Packing Against a Greasy Groove Edged with Charge

The target is UPF0102 protein DCF89_09415, from Flavobacteriales. Its binding site poses a mixed chemical problem. Nonpolar residues (Ala6, Ala9, Ile10, Ile16, Ile17, Leu109, Ile111) offer a greasy surface, but charged ones stand among them: Arg3, Lys4, Lys13, Arg23 and Arg24 are basic, and Glu20 is acidic. A binder must cover the greasy parts without burying a charge badly. The binder here is a minibinder of 83 residues, built mostly of helices. Structures and outcomes alike are computed by a model that scores predicted interfaces; nothing here is measured.

Target sequence: MTRKSAHIAIGRKGEIIALEHLRRQGHEILTTNWRHGKGELDIVSTMDQFIIITEVKTRSDSKYGEPHEDVDNRKQELLEETAEAYVNENCIDLELRFDIISITLQPQLLIDHIEDAF

Starting binder sequence: SKLSFPAIYAIAEAGLKKVKTKEEFIELVLEIYKLFLDNGYDQESAFLLTMAIFLDEIISYGLADEIDDILEEYYEKYKKENQ

Modelled complex:
């Protein structure tokens, strides 16, 4: 990886924090921001015989109300379809698991990782 | 005892409140990068997390094109001093 191509994408702070959280938990990261059709997978990783799709939600401050931690049914269906496309394209025969990581940056950093969220 | 990522993040946030100059900001960035390295993060993880913490300020101080080289130069010194 060249240092110029490793420039951190502006506005992606939460996703970088989530990625490193997953690595420290023992995930092997396969790809990020994978797109297929209308869908996007934020983080794709593997651990314990699963392919794990992690949706990242970031808010700058807890005082702006509580973000909805759940992913609505339409989004869930799209993520499931997009994840199926990923495993088919890469010839992967592992079970899918869907996680949510919620990150609050202020007043202090909070990381809430919901495994097997849906 | 190793510092947690939230603890390092809190130290960085507290330091930002005290920074008044570009030089002071660079010193803080290097301090936080060193904290990650001292607490068991490899070079890539330490780099990415440091960049994520300070992203807005790096842009605001006009450091976007320089910061990679600044951190690499520091890491070469760090590596020699800790080998």
């Amino acid at each position: 990886m060249t240092r110029k191509s490793a420039h951190i994408a502006i506005g992606r702070k939460g996703e970088i924090i989530a990625l490193e959280h997953l690595r420290r938990q023992g995930h092997e990261i396969l790809t990020t921001n994978w797109r297929h059709g209308k869908g996007e997978l934020d983080i794709v990783s593997t651990m314990d015989q699963f392919i794990i799709i992690t949706e990242v939600k970031t808010r700058s401050d807890s005082k702006y109300g509580e973000p909805h931690e759940d992913v609505d049914n339409r989004k869930q269906e799209l993520l499931e379809e997009t994840a199926e496309a990923y495993v088919n394209e890469n010839c992967i025969d592992l079970e899918l698991r869907f996680d949510i990581i919620s990150i609050t940056l202020q007043p202090q950093l909070l990381i809430d990782h919901i495994e097997d969220a849906f | 005892s190793k510092l947690s990522f939230p603890a390092i993040y809190a130290i960085a946030e507290a330091g930002l409140k005290k920074v008044k100059t570009k030089e002071e900001f660079i010193e803080l960035v290097l301090e936080i990068y060193k904290l990650f390295l001292d607490n068991g993060y490899d070079q890539e993880s330490a780099f990415l997390l440091t960049m994520a913490i300070f992203l807005d300020e790096i842009i605001s101080y006009g450091l976007a094109d320089e910061i990679d080289d600044i951190l690499e130069e520091y890491y070469e010194k760090y590596k020699k001093e800790n080998q």

Each design below is compared with the working design, the best so far, which at first is the starting binder.

1. Problem: Helix 3 of the binder carries Glu44 and Leu49, and a loop carries Ala64. What happens with isoleucine in place of Glu44, arginine in place of Leu49 and leucine in place of Ala64? Solution: The design scores far below the working design, which stays. Before, Leu49 packs against target Glu20, Glu44 only grazes target Arg23, and Ala64 has no steady partner. Afterwards the model cannot place the complex with confidence, so there are no new contacts to read. Arginine could in principle attract Glu20, but it probably costs nonpolar surface; the three substitutions are not separated.

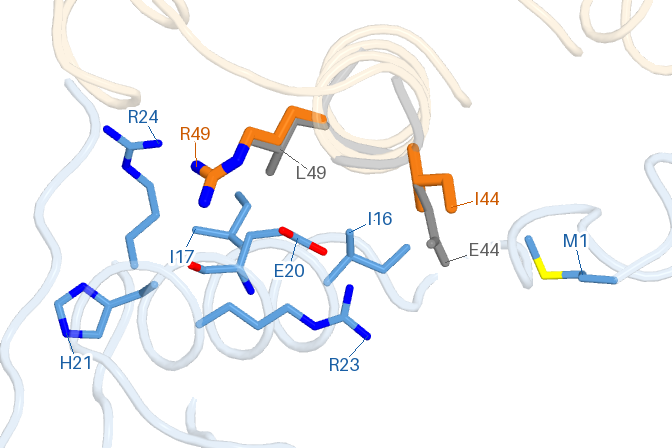
Arginine in place of Leu49 and isoleucine in place of Glu44, laid onto the earlier design's pose, with old side chains gray, new ones orange and target residues, including Ile17, Glu20 and Arg23, blue. In every panel, a dashed line is a polar contact in that particular model; the text goes by what most predictions agree on, which may be fewer bonds.

2. Problem: Methionine is nonpolar, like leucine, but more flexible. How does the binder fare with methionine in place of Leu49 on helix 3 and aspartate in place of Glu72 on helix 4? Solution: Predicted binding is reduced, and the working design is kept. Leu49 starts out packed on target Glu20, while Glu72 touches nothing steadily. The new complex has no reliable predicted pose. Since methionine keeps the nonpolar character, polarity does not explain the loss, and the contacts offer no other reason.

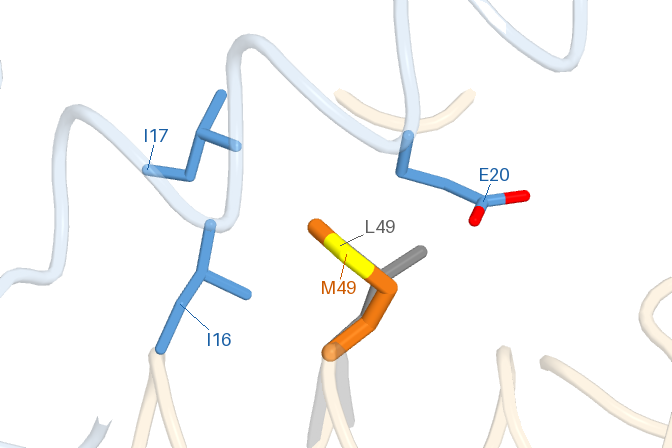
Methionine in place of Leu49, with target Ile16, Ile17 and Glu20 drawn.

3. Problem: Helix 1 presents Pro6 and Tyr9, and helix 3 holds Met51. What follows from isoleucine in place of Pro6, leucine in place of Tyr9 and isoleucine in place of Met51? Solution: This design is strongly disfavored by the calculation, so the working design does not change. Tyr9 packs on target Leu109 beforehand, Pro6 lies at the edge of the same residue, and Met51 has no steady contact. None of this can be traced in the variant, whose pose is uncertain. Leucine is greasy but lacks tyrosine's ring and hydroxyl, which may matter here, though the trio hides each share.

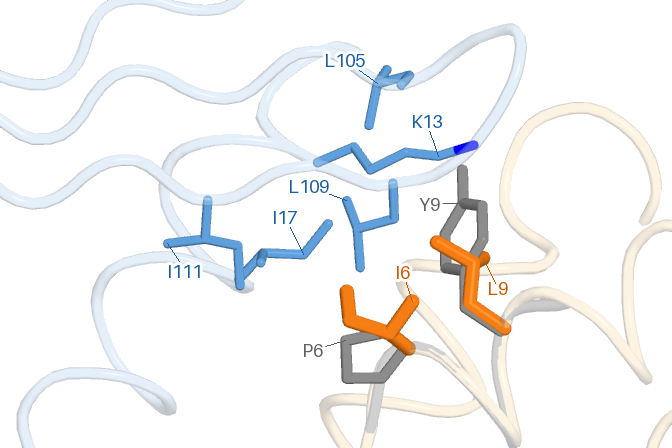
Leucine in place of Tyr9 and isoleucine in place of Pro6, laid onto the earlier design's pose, with target Leu105, Leu109 and Ile111 among the residues drawn.

4. Problem: Leu55 on helix 3 packs on target Ala9 and Ile10. Does isoleucine in place of Leu55, joined by glutamine in place of Glu13 on helix 1, alter the outcome? Solution: The design scores above the working design and replaces it. Ile55 now reaches target Ala6, Ala9, Ile10 and Lys13, and binder Asp56 gains a salt bridge with Lys13. One contact goes, that of binder Phe5 with target Ile111. Gln13 grazes target Gln106 much as Glu13 did. The wider nonpolar contact at 55 may account for the gain, but the two substitutions arrive together.

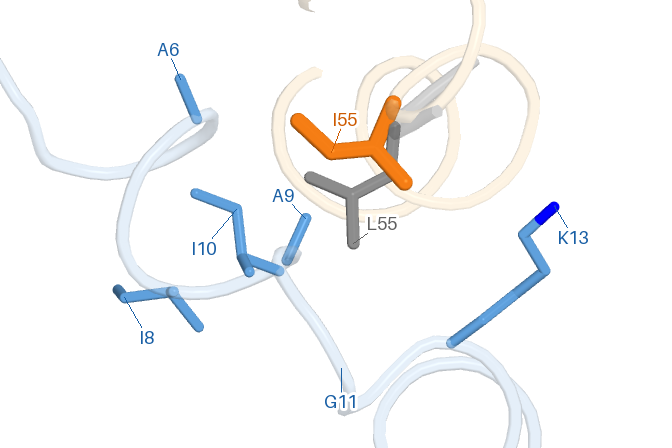
Isoleucine in place of Leu55, with target Ala6, Ala9, Ile10 and Lys13 among the residues drawn.

5. Problem: Leu48 and Ala52 sit one turn apart on helix 3. Can the site take phenylalanine in place of Leu48 together with methionine in place of Ala52? Solution: Affinity is expected to fall sharply, and the working design stands. Ala52 had packed on target Ile16, with Leu48 lightly touching target Ser5 and Ile16. No dependable pose remains for the larger pair. Both new side chains are bulkier than the old, so crowding is a possible cause, but which one matters is unresolved.

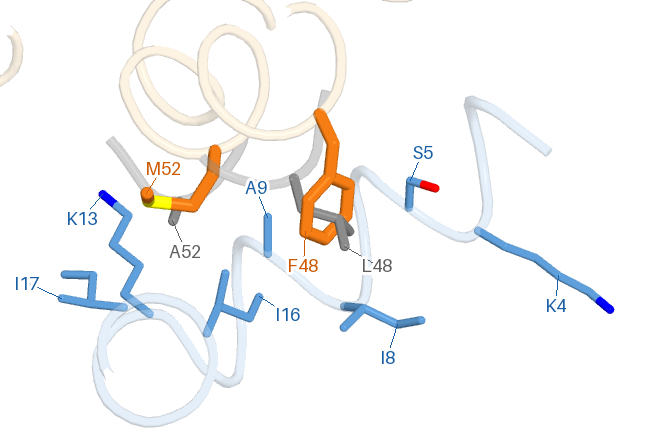
Methionine in place of Ala52 and phenylalanine in place of Leu48, with target Ser5, Lys13 and Ile16 among the residues drawn.

6. Problem: Position 55 now holds isoleucine, in contact with target Ala6, Ala9, Ile10 and Lys13. What do arginine in place of Ile55, tyrosine in place of Phe47 on the same helix and aspartate in place of Glu72 on helix 4 do? Solution: Predicted binding is much reduced, and nothing is carried forward. Arg55 hydrogen-bonds through its side chain to the backbone of target Ile8 and packs on Ile8, Ala9 and Ile10, but loses Ala6 and Lys13. Tyr47 moves from target Met1 and Ser5 to Lys4, while Asp72 packs on Met1. The whole pose shifts, and the Asp56 salt bridge with Lys13 and the contact of binder Ile59 with Ile10 disappear. A positive charge near Lys13 is a likely handicap.

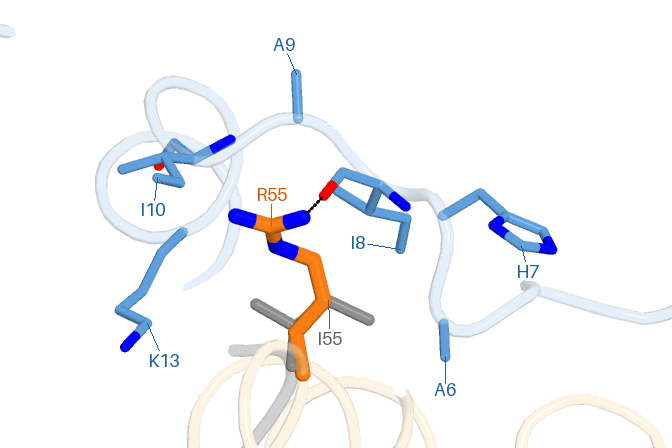
Arginine in place of Ile55, with target Ala6, Ile8, Ala9, Ile10 and Lys13 among the residues drawn.

7. Problem: Leucine is branched where methionine is not. How does leucine in place of Ala52 score beside phenylalanine in place of Leu48? Solution: Far below the working design, which is retained. Ala52's packing on target Ile16 and Leu48's light touch on Ser5 and Ile16 have no counterpart, because the model gives no trustworthy pose. As in design 5, added bulk may be the trouble; with Phe48 present both times, position 52 cannot be judged alone.

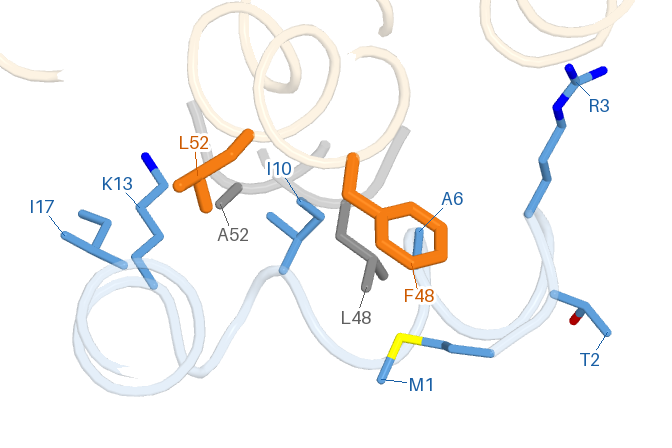
Leucine in place of Ala52 and phenylalanine in place of Leu48, with target Ala6, Ile10, Lys13 and Ile17 among the residues drawn.

8. Problem: Three separate parts of the binder change: methionine in place of Phe5 on helix 1, glutamine in place of Tyr41 in a loop, and glutamate in place of Asp68 on helix 4. Is the combination an advantage? Solution: No, the calculation disfavors it, and the working design remains. Phe5 packs on target Ile17 and Leu109, whereas Met5 keeps Leu109 but swaps Ile17 for Glu20. Tyr41 leaves target Arg24, and Gln41 packs on Glu20 instead. Glu68 trades target Arg3 for Thr2. Losing two aromatic rings may weaken the packing, though no single substitution can be blamed.

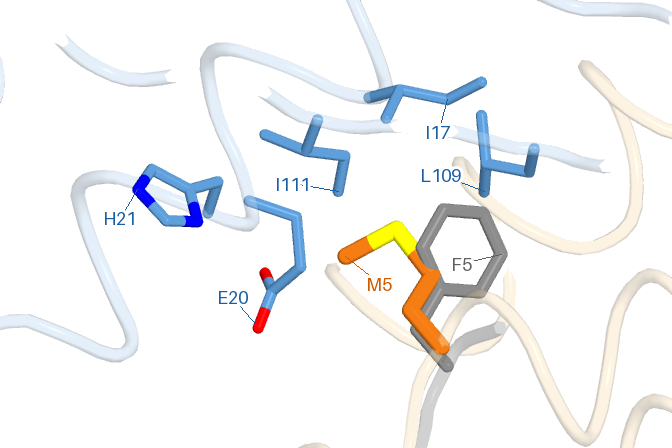
Methionine in place of Phe5, with target Ile17, Glu20 and Leu109 among the residues drawn.

9. Problem: Ala64, in a binder loop, barely meets target Ala6. What is the effect of isoleucine in place of Ala64, with lysine in place of both Gln43 and Ser60 on helix 3? Solution: The substitutions are expected to enhance affinity, and all three join the working design. Ile64 packs on target Ala6 and His7. Lys60 meets no target residue, as was true of Ser60, and Lys43 gives up only a faint touch on Met1. Binder Asp68 shifts from target Arg3 to Ser5. The added nonpolar surface at 64 is a plausible source of the gain, but it is not isolated from the lysines.

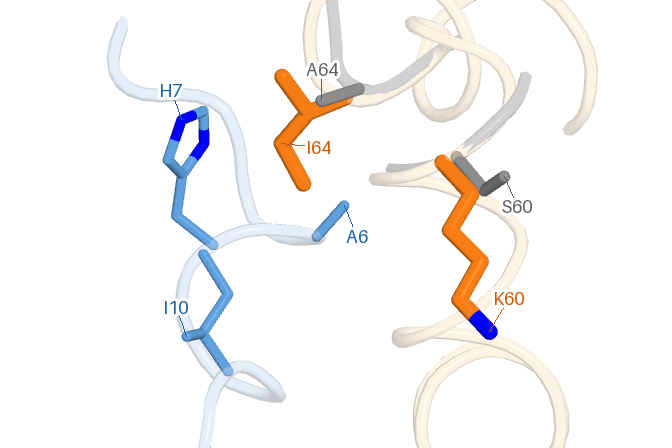
Isoleucine in place of Ala64 and lysine in place of Ser60, with target Ala6, His7 and Ile10 drawn.

10. Problem: Next to Ile64 are Asp65, in the loop, and Ile67, on helix 4. What comes of alanine in place of Asp65 and valine in place of Ile67? Solution: The design scores below the working design and is set aside. Asp65 had a slight contact with target His7, which Ala65 lacks; Val67 still only grazes target Ala6. More noticeably, the unaltered Ile64 loses its packing on both Ala6 and His7. That loss of nonpolar contact probably contributes, whichever substitution brings it about.

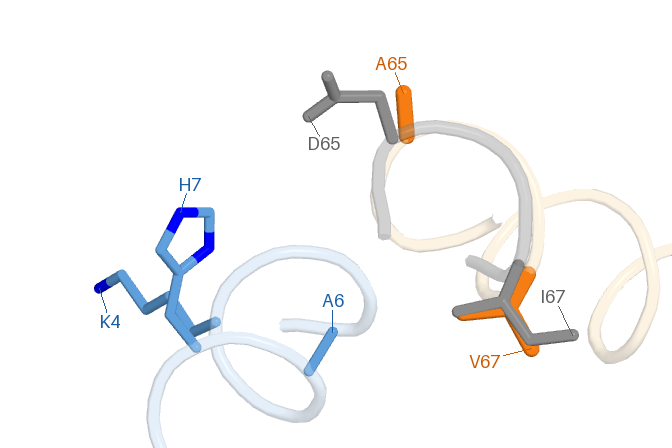
Alanine in place of Asp65 and valine in place of Ile67, with target Lys4, Ala6 and His7 drawn.

11. Problem: Both leucine and isoleucine are greasy and equal in size. How does leucine in place of Ile64 fare with valine in place of Met51 on helix 3? Solution: Predicted binding is essentially unchanged, and the working design is not replaced. Leu64 keeps target Ala6 and His7 and adds Ile10, while Val51 stays on Ala6. Phe5 regains target Ile111, Ala52 packs on Lys13, and the backbone of binder Ile53 hydrogen-bonds to Lys13. Against this, Ile55 loses Lys13, Asp56 loses its salt bridge there, and Ile59 leaves Ile10. Gains and losses seem to cancel.

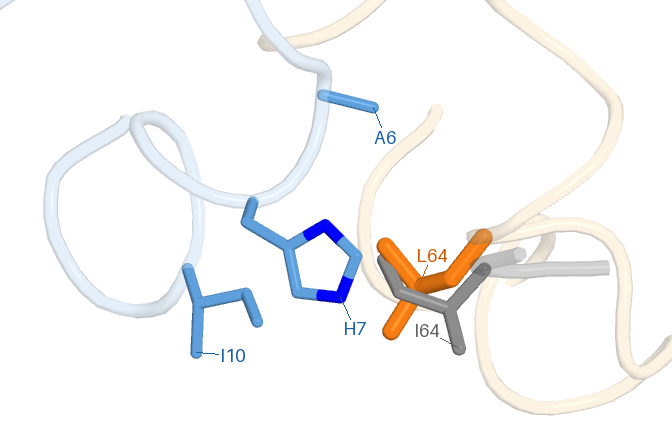
Leucine in place of Ile64, with target Ala6, His7 and Ile10 drawn.

12. Problem: On helix 3, Ser45 hydrogen-bonds to target Glu20 and Arg23. What do aspartate in place of Ser45 and tyrosine in place of Ile55 bring? Solution: A score far below the working design, which is kept. Ile55 had covered target Ala6, Ala9, Ile10 and Lys13, but the variant's pose is too uncertain to show what either new side chain does. Aspartate would bring a negative charge close to acidic Glu20, a probable penalty; the share due to Tyr55 is unknown.

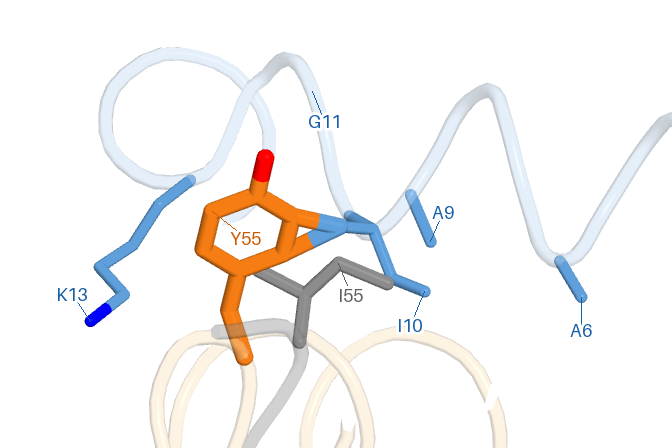
Tyrosine in place of Ile55, with target Ala6, Ala9, Ile10 and Lys13 among the residues drawn.

13. Problem: Leu49 now packs on target Ile17 as well as Glu20. Is a smaller pair, alanine in place of Leu49 and valine in place of Ile53, tolerated on helix 3? Solution: The calculation strongly disfavors it, leaving the working design in force. Ile53 only brushed target Lys13, so its contact was the lesser one. The model settles on no confident arrangement for the new complex. Alanine offers much less nonpolar surface than leucine, which may be costly beside Ile17, though valine changes at the same time.

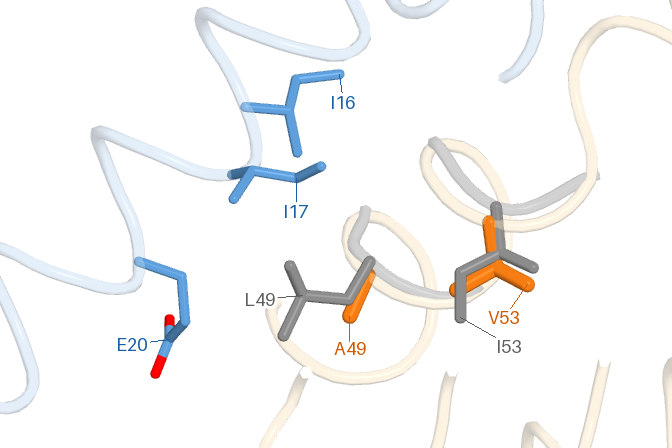
Alanine in place of Leu49 and valine in place of Ile53, laid onto the earlier design's pose, with target Ile16, Ile17 and Glu20 drawn.

14. Problem: Three helix 3 positions that face the target change at once: methionine in place of Leu49, leucine in place of Ala52 and lysine in place of Ile55. What is the result? Solution: Affinity is expected to be greatly reduced, and the working design holds. Leu49 had packed on target Ile17 and Glu20, Ala52 on Ile16, and Ile55 on Ala6, Ala9, Ile10 and Lys13. No sure pose replaces them. Lys55 would place like charge near Lys13, a reasonable suspect among three.

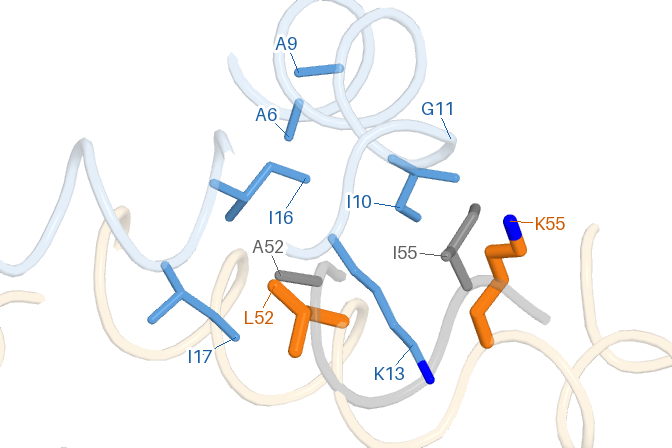
Leucine in place of Ala52 and lysine in place of Ile55, with target Ile10, Lys13 and Ile16 among the residues drawn.

15. Problem: What happens with threonine in place of Ser45, methionine in place of Leu49 and glycine in place of Ile64? Solution: The score drops far below that of the working design, which continues. At stake are Ser45's hydrogen bonds to target Glu20 and Arg23, Leu49's packing on Ile17 and Glu20, and Ile64's on Ala6 and His7. The variant's pose is not reliable enough to say which survive. Glycine has no side chain to cover Ala6, a likely loss, but the other two substitutions may weigh as much.

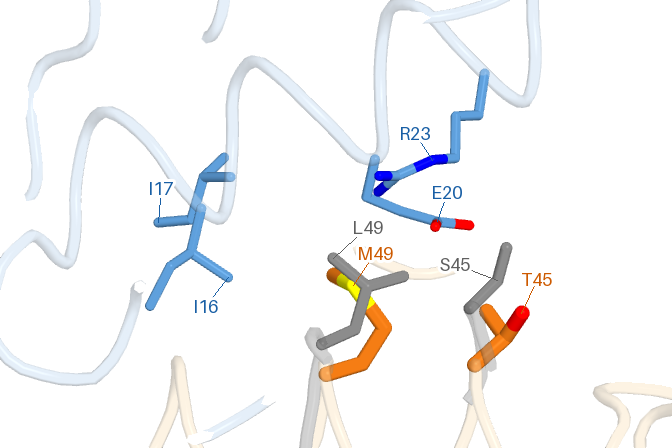
Methionine in place of Leu49 and threonine in place of Ser45, with target Ile16, Ile17, Glu20 and Arg23 drawn.

16. Problem: Tyr9 on helix 1 packs on target Leu109 and hydrogen-bonds through its side chain to the backbone of Leu105. How does lysine in place of Tyr9 score, with leucine in place of Phe47 on helix 3? Solution: Much worse than the working design, which is unchanged. Phe47 had packed on target Ser5, and neither site can be followed in the variant for want of a confident pose. Lysine is polar but has no aromatic ring to lay on Leu109, which may hurt; the effect of Leu47 is not separated.

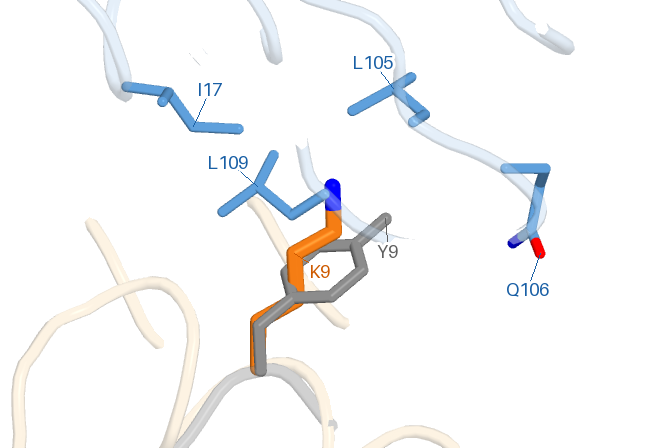
Lysine in place of Tyr9, laid onto the earlier design's pose, with target Ile17, Leu105, Gln106 and Leu109 drawn.

17. Problem: Methionine in place of Phe5, threonine in place of Ser45 and serine in place of Ile64 touch three regions of the interface. Do they help? Solution: Predicted binding is strongly reduced, and none is adopted. Met5 holds target Ile17 and gains Glu20 but loses Leu109. Thr45 packs on Glu20 without the hydrogen bonds Ser45 made to Glu20 and Arg23. Ser64 has no steady contact, where Ile64 covered Ala6 and His7, and the side chain of Asp68 drops its hydrogen bond to the backbone of Ala6. Small, polar serine is probably a poor match for Ala6, yet the damage is spread over all three sites.

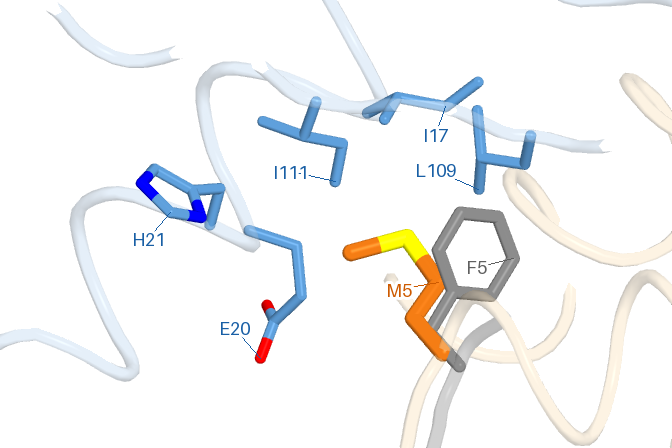
Methionine in place of Phe5, with target Ile17, Glu20 and Leu109 among the residues drawn.

18. Problem: Phe25 and Phe36 lie on helix 2, away from the target. Can leucine in place of Phe25 and isoleucine in place of Phe36 matter at all? Solution: Yes, the pair is favored by the calculation and enters the working design. Neither position touches the target before or after. The one new contact is a hydrogen bond from the backbone of binder Asn39 to target Arg24. The direct contacts of the substituted residues therefore explain nothing; an effect on the binder's own packing is possible but not shown.

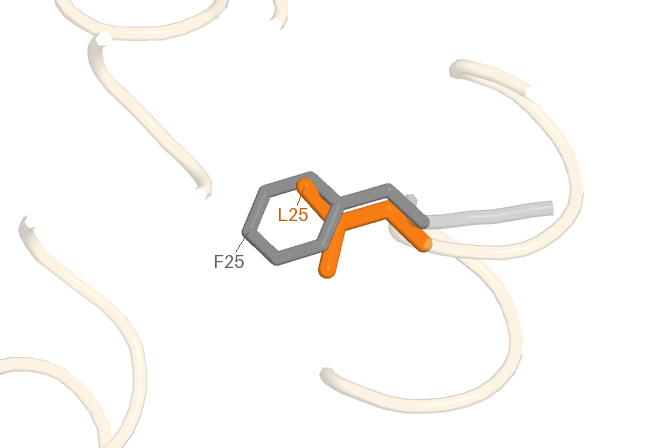
Leucine in place of Phe25, with no target residue close enough to be drawn.

19. Problem: Asn39 ends helix 2, and Met51 packs on target Ala6 from helix 3. What do glutamate in place of Asn39 and phenylalanine in place of Met51 change? Solution: The design scores below the working design and is not taken up. Glu39 keeps the backbone hydrogen bond to target Arg24. Phe51 packs on Ala6 and Ala9, Leu48 gains Ser5 and Ala52 gains Lys13. However, Glu44 and Phe47 both lose target Lys4, and Ile55 loses Ala6. The bulkier ring may be pushing neighbors aside, though Glu39 is not ruled out.

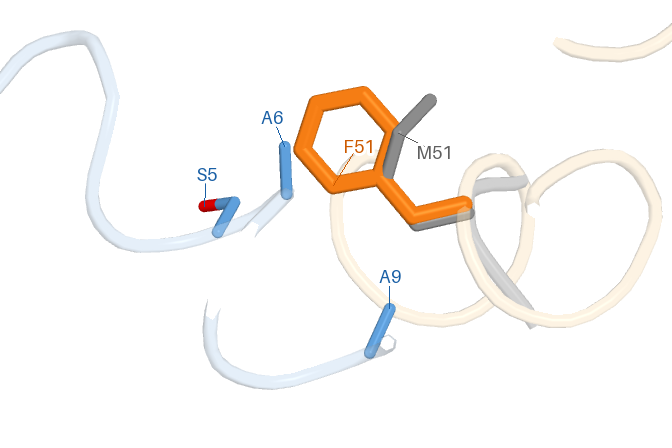
Phenylalanine in place of Met51, with target Ser5, Ala6 and Ala9 drawn.

The best design overall is the one reached in design 18, which scores far above the starting binder and has a confident predicted interface. It carries glutamine at 13, leucine at 25, isoleucine at 36, 55 and 64, and lysine at 43 and 60.

Final binder sequence: SKLSFPAIYAIAQAGLKKVKTKEELIELVLEIYKLILDNGYDKESAFLLTMAIFIDEIIKYGLIDEIDDILEEYYEKYKKENQ

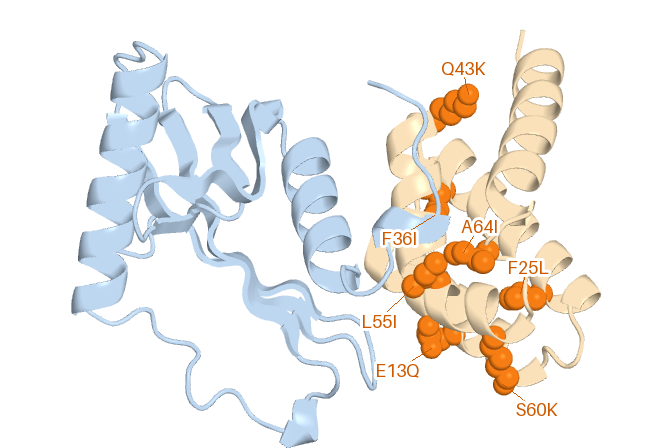
The whole final complex, with the target in pale blue, the binder in pale orange and the side chains that differ from the start as orange spheres.

What does this target want from a binder? The predictions favor a greasy face on helix 3, with leucine at 49 against target Ile17 and Glu20, small alanine at 52 against Ile16, and isoleucine at 55 against Ala6, Ala9, Ile10 and Lys13. Every design that replaces Leu49, enlarges Ala52, or puts arginine, lysine or tyrosine at 55 scores lower, though always with other substitutions present.

On helix 1, the predictions favor aromatic side chains: phenylalanine at 5 over methionine, and tyrosine at 9 over leucine or lysine, the tyrosine serving both Leu109 and the backbone of Leu105. In the loop, position 64 seems to need a nonpolar side chain. Isoleucine and leucine score about alike, while glycine and serine appear only in designs that fall far behind.

Polar groups have their places too. Serine at 45 hydrogen-bonds to Glu20, and neither aspartate nor threonine appears there in a design that scores well. Asp56 pairs with Lys13, although design 11 holds its score without that salt bridge. Tyr41 packs on Arg24, where Lys2 of the final binder still brings like charge close.

The things to avoid, as far as these predictions go, are positive charge near Lys13, negative charge near Glu20, extra bulk at 52, and loss of greasy cover over Ala6. Because most substitutions were tried in groups, these are preferences to test one at a time, not settled rules. Design 18 adds a last caution: residues that never touch the target can also shift the predicted outcome.